# Binder mutations against elongation factor P

The target is elongation factor P from unclassified Candidatus Dependentiae.

Target sequence: MIIAGDLRRGSKLLFNNEPYVVVDFQLVKPGKGGTYLRTKMRNLITGLVREETFRSAEKLESPDLESRPMQFLYADDGAYNFMDQQSYEQITLDHEHVEDVVGFLKEQETYDILYFGDRPIAITPPMHMNLLVTEALPGVKGDTAQGSASKPVTLETGMVLNVPLFVEEGDILRIDTRDRSYIERVNKK

Starting minibinder sequence: MTKEELLAVVLEIFSEDLDFDSVEEFSNYAFKGAADAVAELRAQGVSKEEIELFEDLFTKQFAKERAIFKVKLAKKNARRAAKKSGGNNQ

Predicted starting complex, target first:
């Protein structure tokens, strides 16, 4: 149980049996003698944002959220298999569950999977990952969207990334998984 | 050219304090600076080994400059968010 007046950016609450995170709030003191919290909150399952107004003293439920470290084992025909690093239980997720992070799924790497009850609802890769360049496209002339000063390369996970022209197939790159960007070349071929 | 001279060329890429709105914009600017510098170094007859040293220096410096830029970007975005919240409370 939580008190609405104690909500802050990042607070989690249960609303209509679904988990939400507070993204913004405003304390309101109307002339009728009550304090209210106008809350902008994001549904952690759907990603959609809504506004709700709570009385400051209103009691709200906390959602049953748990983050579990899970090792990615392999993918087979749209099924993505993970193993819990504490219990060693295996789970299978479909493409919809991994869609946002599929470009960072590398075998034996550990991912934080957020559960709501028994339901996985989000996957967070390591902040930085070292990924091998498996294909460096020849010539920058064909990459007009990125300009002539950078080129797309394909990483071992299948993700395409814009990098400096000097990056070659066989290089290992450090990648920022939060914004899908090149950080540095860790190992030269 | 010496390592110190090559590093000076790398540092010149980041010498202007330009205001970018994304990591992508910042990165594209830096990548263009590196490409232009390599072309100039090649035109001067700099060896393949010296070009490779430049590239190694660039990748390390880019990582540092990128980290600094992300701090600046986060502060810029926080000021924009606070300005919108303050407008709602007026």
């Amino acid at each position: 149980m939580i008190i609405a007046g104690d909500l802050r950016r990042g607070s989690k609450l249960l609303f209509n049996n679904e988990p939400y995170v507070v993204v913004d709030f405003q304390l309101v003191k109307p002339g009728k003698g009550g304090t209210y919290l106008r809350t902008k909150m994001r549904n952690l399952i759907t990603g959609l944002v809504r506004e709700e107004t709570f009385r400051s003293a209103e009691k709200l439920e906390s959602p049953d959220l748990e983050s579990r470290p899970m090792q990615f084992l392999y993918a087979d025909d749209g099924a993505y298999n993970f193993m819990d690093q504490q219990s060693y239980e295996q789970i299978t997720l479909d493409h919809e569950h991994v869609e946002d992070v599929v470009g960072f799924l590398k075998e034996q790497e550990t991912y934080d999977i957020l559960y709501f009850g028994d339901r996985p609802i989000a996957i967070t890769p390591p902040m930085h990952m070292n990924l091998l360049v498996t294909e460096a496209l020849p010539g920058v002339k064909g990459d007009t969207a990125q300009g002539s000063a950078s080129k797309p390369v394909t990483l071992e996970t299948g993700m395409v990334l814009n990098v400096p022209l000097f990056v070659e197939e066989g290089d290992i790159l450090r990648i920022d998984t939060r914004d899908r960007s090149y950080i540095e070349r860790v190992n030269k071929k | 050219m010496t390592k110190e001279e090559l590093l000076a060329v790398v540092l010149e890429i980041f010498s202007e304090d330009l205001d970018f709105d994304s990591v992508e914009e910042f990165s594209n600017y830096a990548f263009k600076g590196a490409a232009d510098a390599v072309a100039e170094l090649r035109a001067q007859g700099v060896s393949k080994e010296e070009i490779e040293l430049f590239e190694d220096l660039f990748t390390k410096q880019f990582a540092k400059e990128r980290a600094i830029f992300k701090v600046k970007l986060a502060k810029k975005n926080a000021r924009r968010a606070a300005k919108k919240s303050g407008g709602n409370n007026q």

All structures and outcomes here are computed, and none has been confirmed by experiment.

## A63V, R66H, N88H

Is the A63V/R66H/N88H candidate predicted to bind worse than its parent sequence, the starting design? Yes, far worse, with no reliable pose. In the parent's helix 3, A63 rests against target E184, N88 grazes target Q26, and R66 forms salt bridges with target D176 and D179. Shorter, mostly neutral histidine probably cannot replace those bridges, though R66H is not tested alone.

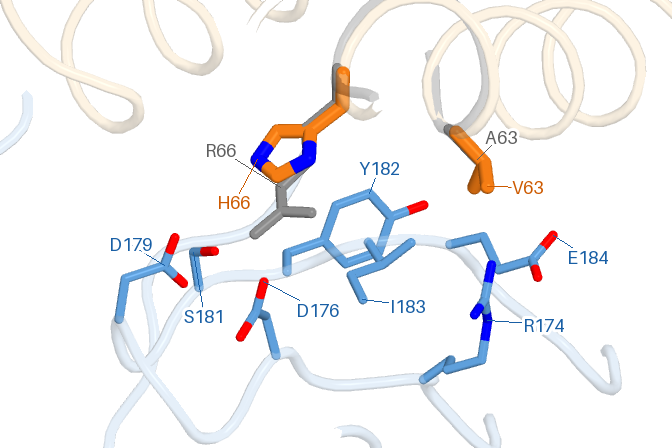
R66H and A63V are overlaid on the parent's pose, with old side chains gray, new ones orange, and target residues including D176, D179 and E184 blue. The close-ups each come from a single predicted structure, whose polar contacts are dashed; some don't hold up in repeat predictions, and the text doesn't count them.

## V23F, E55I, A63G

Does V23F/E55I/A63G damage predicted binding? It does, severely, leaving the binder's placement uncertain. The parent's V23, in helix 2, brushes target D179 and S181, while E55, in helix 3, lies against target F166. Phenylalanine may crowd the former site, isoleucine may fit the latter poorly, and glycine may loosen helix 3.

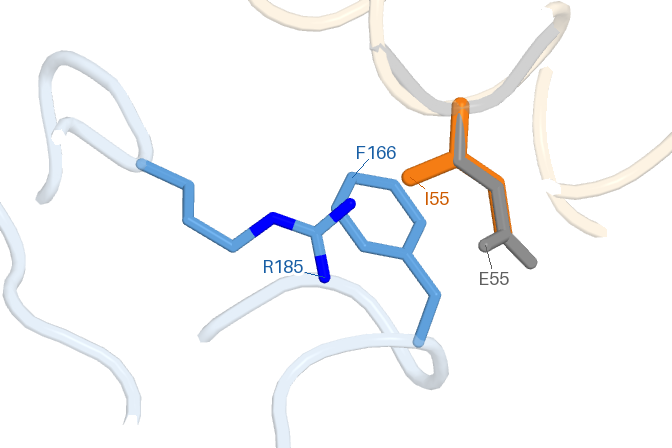
E55I is overlaid on the parent's pose near target F166 and R185.

## F31Y, E55D, D56A

Is modelled binding tighter, looser or the same with F31Y/E55D/D56A? Much looser, without a dependable pose. The parent's F31, in helix 2, nestles among target S150, V163, P164 and Y182, a largely nonpolar patch where a hydroxyl may be unwelcome. In helix 3, E55D shortens a packing side chain, and D56A removes a charge that pairs with target R185.

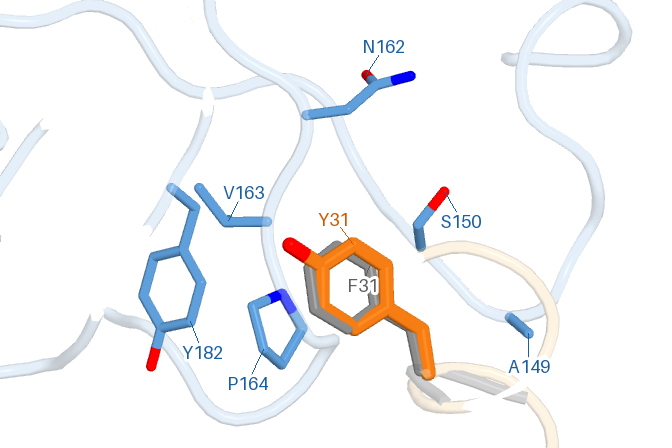
F31Y is overlaid on the parent's pose near target V163, P164 and Y182.

## F31W, E52I, E55Y

Is F31W/E52I/E55Y expected to improve, impair or maintain binding? It likely impairs it greatly, and no convincing complex emerges. E52I removes helix 3's salt bridge to target K188, while the larger rings at binder positions 31 and 55 may crowd target P164 and F166.

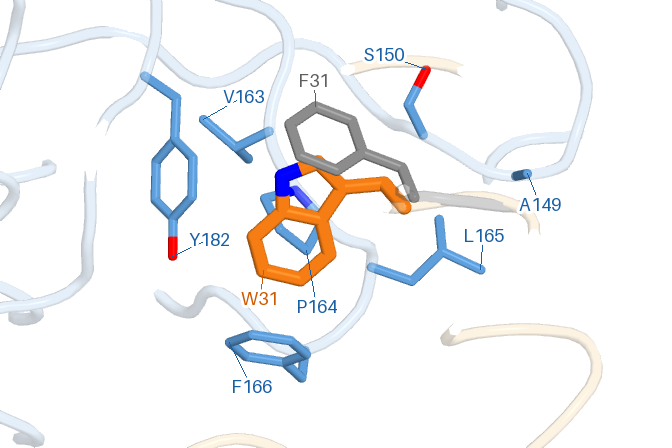
F31W is overlaid on the parent's pose near target P164, F166 and Y182.

## K32L, E52Y, K70D

Does K32L/E52Y/K70D strengthen, weaken or preserve predicted binding? It weakens it sharply, by this estimate, and the pose is unresolved. The parent's K32, in helix 2, touches target A149, and E52 pairs with target K188. Its K70, in helix 3, bridges target D176 and D179, which would plausibly repel an aspartate.

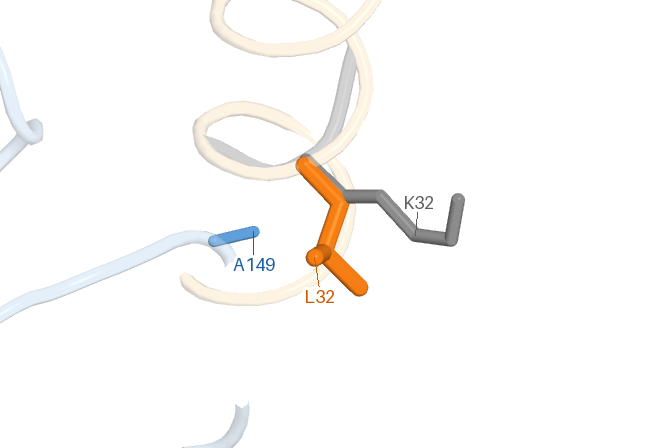
K32L is overlaid on the parent's pose near target A149.

## V23A, E55R, S85R

Is the V23A/E55R/S85R candidate predicted to bind worse than the parent sequence? Yes, much worse, and its contacts cannot be assigned. Alanine trims the binder's light contact at position 23, E55R puts positive charge near target R185, and S85R replaces a helix 3 serine that hydrogen-bonds to target D24. Any could contribute.

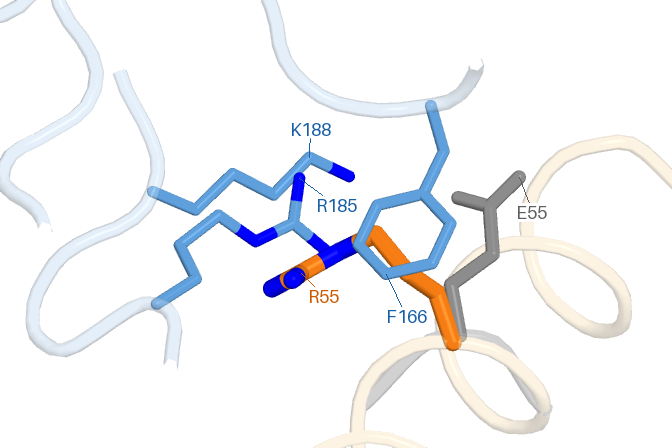
E55R is overlaid on the parent's pose near target F166, R185 and K188.

## F31R, E52M, F58H

Does F31R/E52M/F58H harm modelled binding? It does; binding suffers badly, with no trustworthy pose. Arginine brings charge to the binder's nonpolar contact at position 31, and methionine cannot pair with target K188. Histidine makes helix 3's contact with target F166 more polar. Poorer hydrophobic packing is a reasonable suspect.

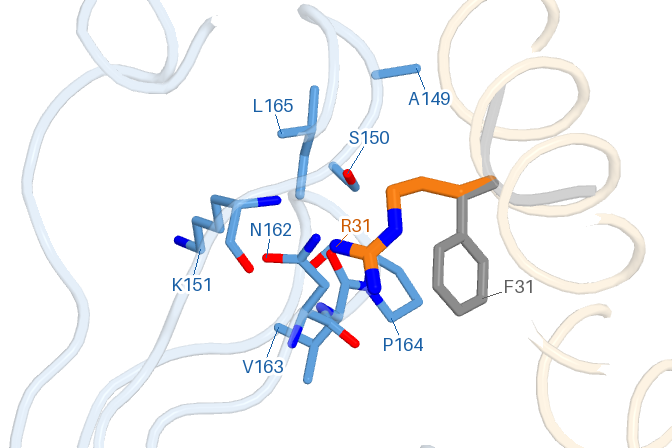
F31R is overlaid on the parent's pose near target S150, V163 and P164.

## E52P, T59V, K70E

What is the verdict on E52P/T59V/K70E: tighter, looser or unchanged predicted binding? Far looser, with no settled placement. Valine lacks the hydroxyl of the parent's T59, which hydrogen-bonds to target Y182 and the R185 backbone. Proline may also distort helix 3, and K70E may repel the target's aspartates.

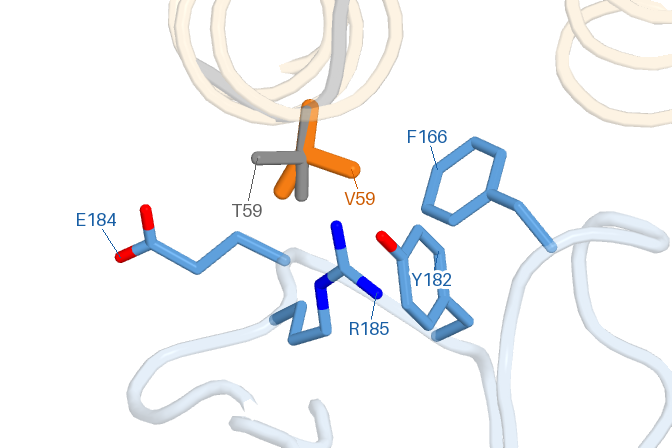
T59V is overlaid on the parent's pose near target Y182 and R185.

## E52V, F58L, K70R

Should we expect E52V/F58L/K70R to improve, impair or maintain binding? It likely impairs it heavily, and docking becomes uncertain. Valine forfeits the bridge to target K188, leucine offers target F166 no aromatic ring, and arginine keeps the charge but changes its shape. The contacts single out no cause.

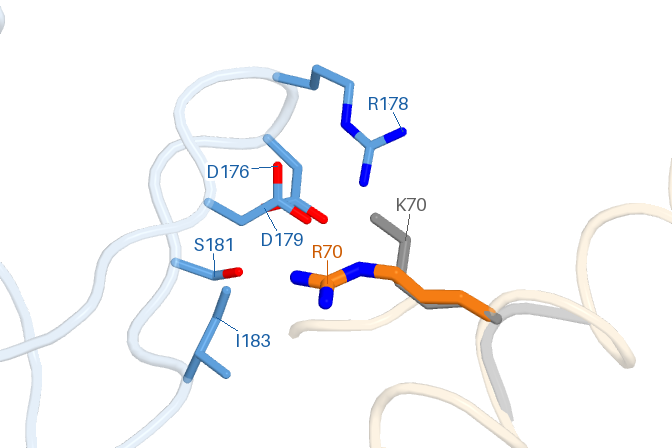
K70R is overlaid on the parent's pose near target D176, R178 and D179.

## F31W, T59N, A63M

Would F31W/T59N/A63M strengthen, weaken or preserve binding? The prediction is a large weakening, with no credible pose. Tryptophan and methionine add bulk beside target P164 and E184 respectively, while asparagine may not reproduce threonine's hydrogen bonds.

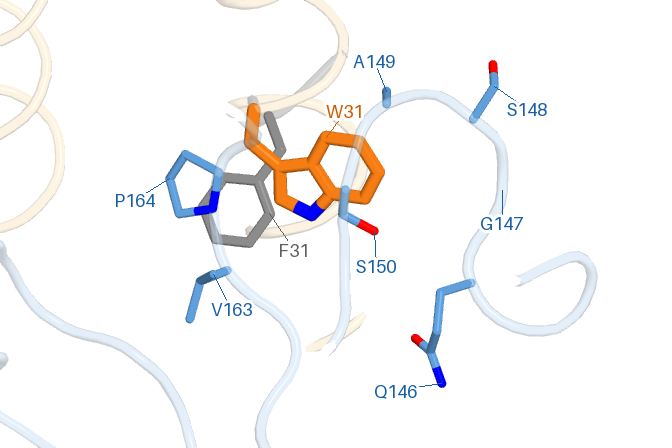
F31W is overlaid on the parent's pose near target A149, S150 and P164.

## V23I, T59D, A63V

Is the V23I/T59D/A63V candidate predicted to bind worse than the parent sequence? No, it is better, and it becomes the parent sequence.

Binder I23 now rests against target D179 and S181, which valine only brushes. Binder D59 keeps the hydrogen bond to target Y182, gains contact with target F166, and trades threonine's contacts with target R185 for a salt bridge. Binder V63 still meets target E184, while E52 loses its bridge to target K188. Longer reach and the new charge pairing plausibly help, but no mutation earns sole credit.

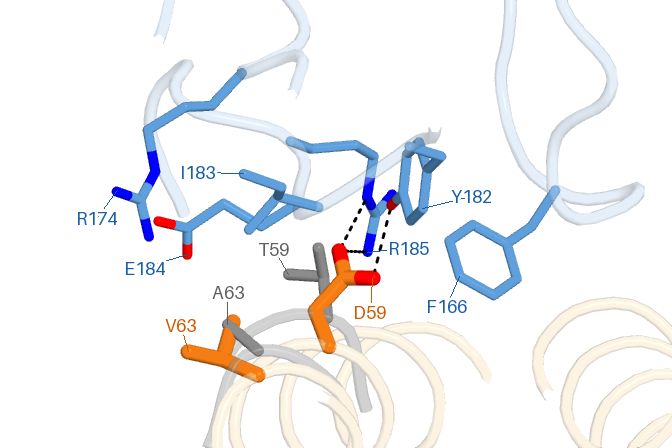
T59D and A63V appear with target F166, Y182, E184 and R185.

## I23V, D59W, V63A

Does I23V/D59W/V63A damage predicted binding? It does, greatly, and no clear pose remains. The reversions make this the starting design with tryptophan at position 59. That points to the large ring, which probably fits poorly beside target Y182 and cannot form aspartate's salt bridge with target R185.

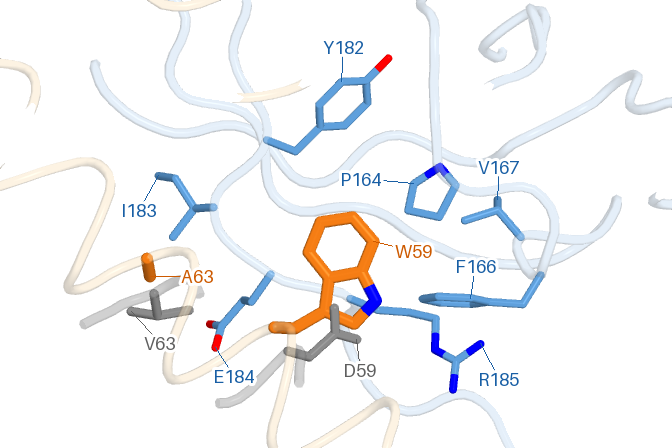
D59W and V63A appear with target F166, Y182, E184 and R185.

## K32E, F62Y, A67K

Is computed binding tighter, looser or the same with K32E/F62Y/A67K? About the same, so the parent sequence stays. Binder position 32 touches target A149 with either charge. In helix 3, Y62 keeps contact with target Y182 and adds I183, while position 67 makes no lasting contact. Binder I23 loses touch with target S181.

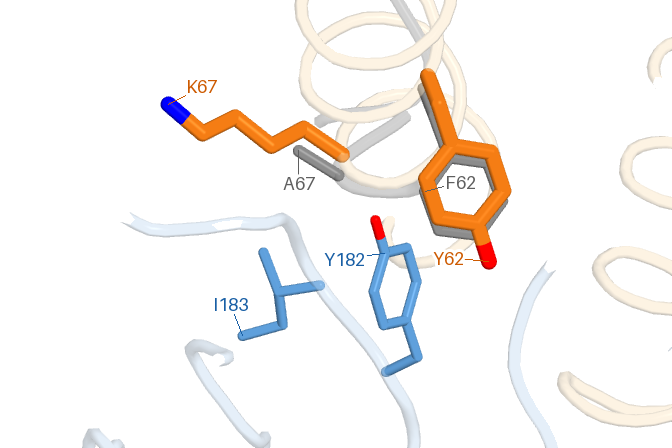
F62Y and A67K appear with target Y182 and I183.

## L18N, K60A, V71K

Is L18N/K60A/V71K expected to improve, impair or maintain binding? It likely improves it, and this candidate becomes the parent sequence. Binder position 18, in a loop, and positions 60 and 71, in helix 3, make no persistent target contact before or after. The contacts therefore do not explain the gain, though an effect on the binder's own fold is possible.

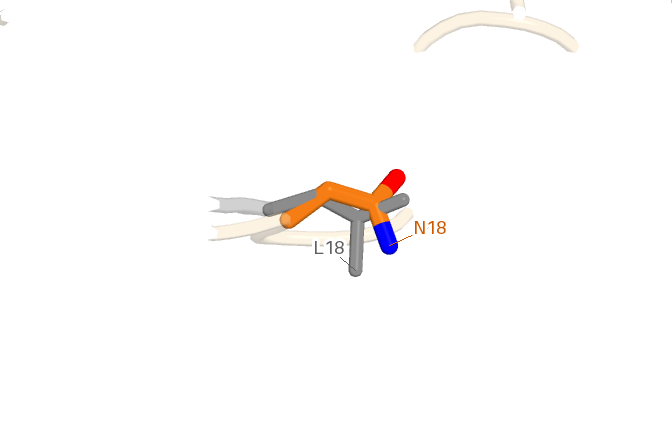
L18N appears with no target residue close enough to draw.

## V63K, I68E, Q90N

Does V63K/I68E/Q90N strengthen, weaken or preserve predicted binding? It roughly preserves it, by this estimate, and the parent sequence stays. Binder K63 adds a salt bridge with target E184 and packing against I183, but approaches the target's positive R174. Binder positions 68, in helix 3, and 90, at the tail, remain without steady contacts.

Elsewhere, binder A35 meets target A149 and R66 hydrogen-bonds to the target's Y182 backbone, while binder F62 loses target I183. These gains and costs may cancel.

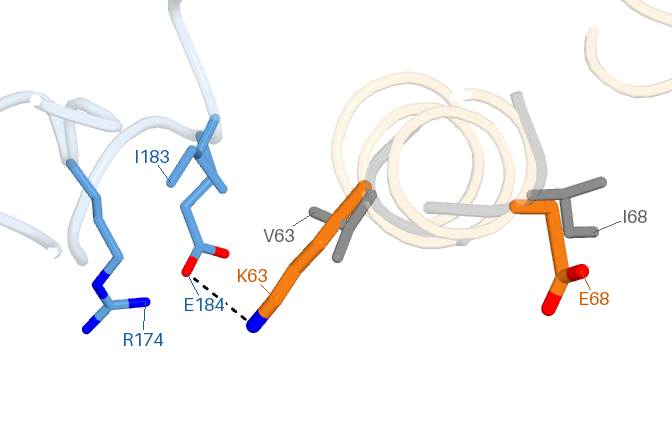
V63K and I68E appear with target R174, I183 and E184.

## What this target wants from a binder

The best design carries L18N, V23I, T59D, K60A, A63V and V71K. Its interface is confidently modelled, and its predicted binding is far better than the starting design's.

Final sequence: MTKEELLAVVLEIFSEDNDFDSIEEFSNYAFKGAADAVAELRAQGVSKEEIELFEDLFDAQFVKERAIFKKKLAKKNARRAAKKSGGNNQ

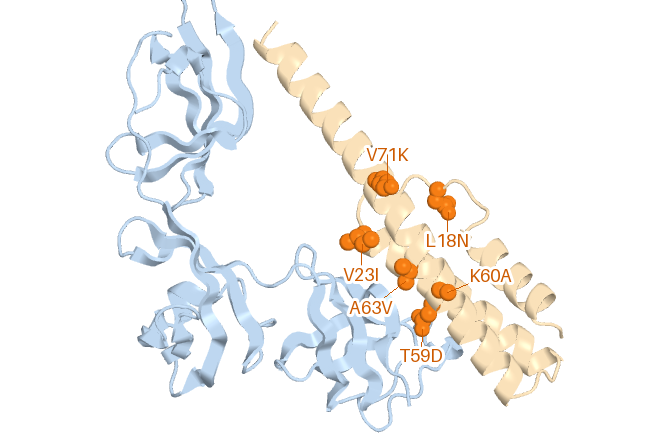
The final complex shows the target pale blue, the binder pale orange, and side chains changed from the start as orange spheres.

The predictions favor an aromatic core on the binder: F31 against target V163, P164 and Y182, F58 against target F166, and phenylalanine or tyrosine at 62 against target Y182 and I183. Modest nonpolar side chains suit binder positions 23 and 63, although 63 also accommodates lysine.

Around this core, they favor complementary charges. Binder D56 and D59 pair with target R185, with D56 also reaching target K188, while binder R66 and K70 pair with target D176 and D179. Binder E55 contributes packing against target F166.

The predictions argue against tryptophan at binder position 59. More tentatively, since these mutations come only in groups, they discourage enlarging or charging F31, replacing E55, F58 or R66, and making position 70 acidic.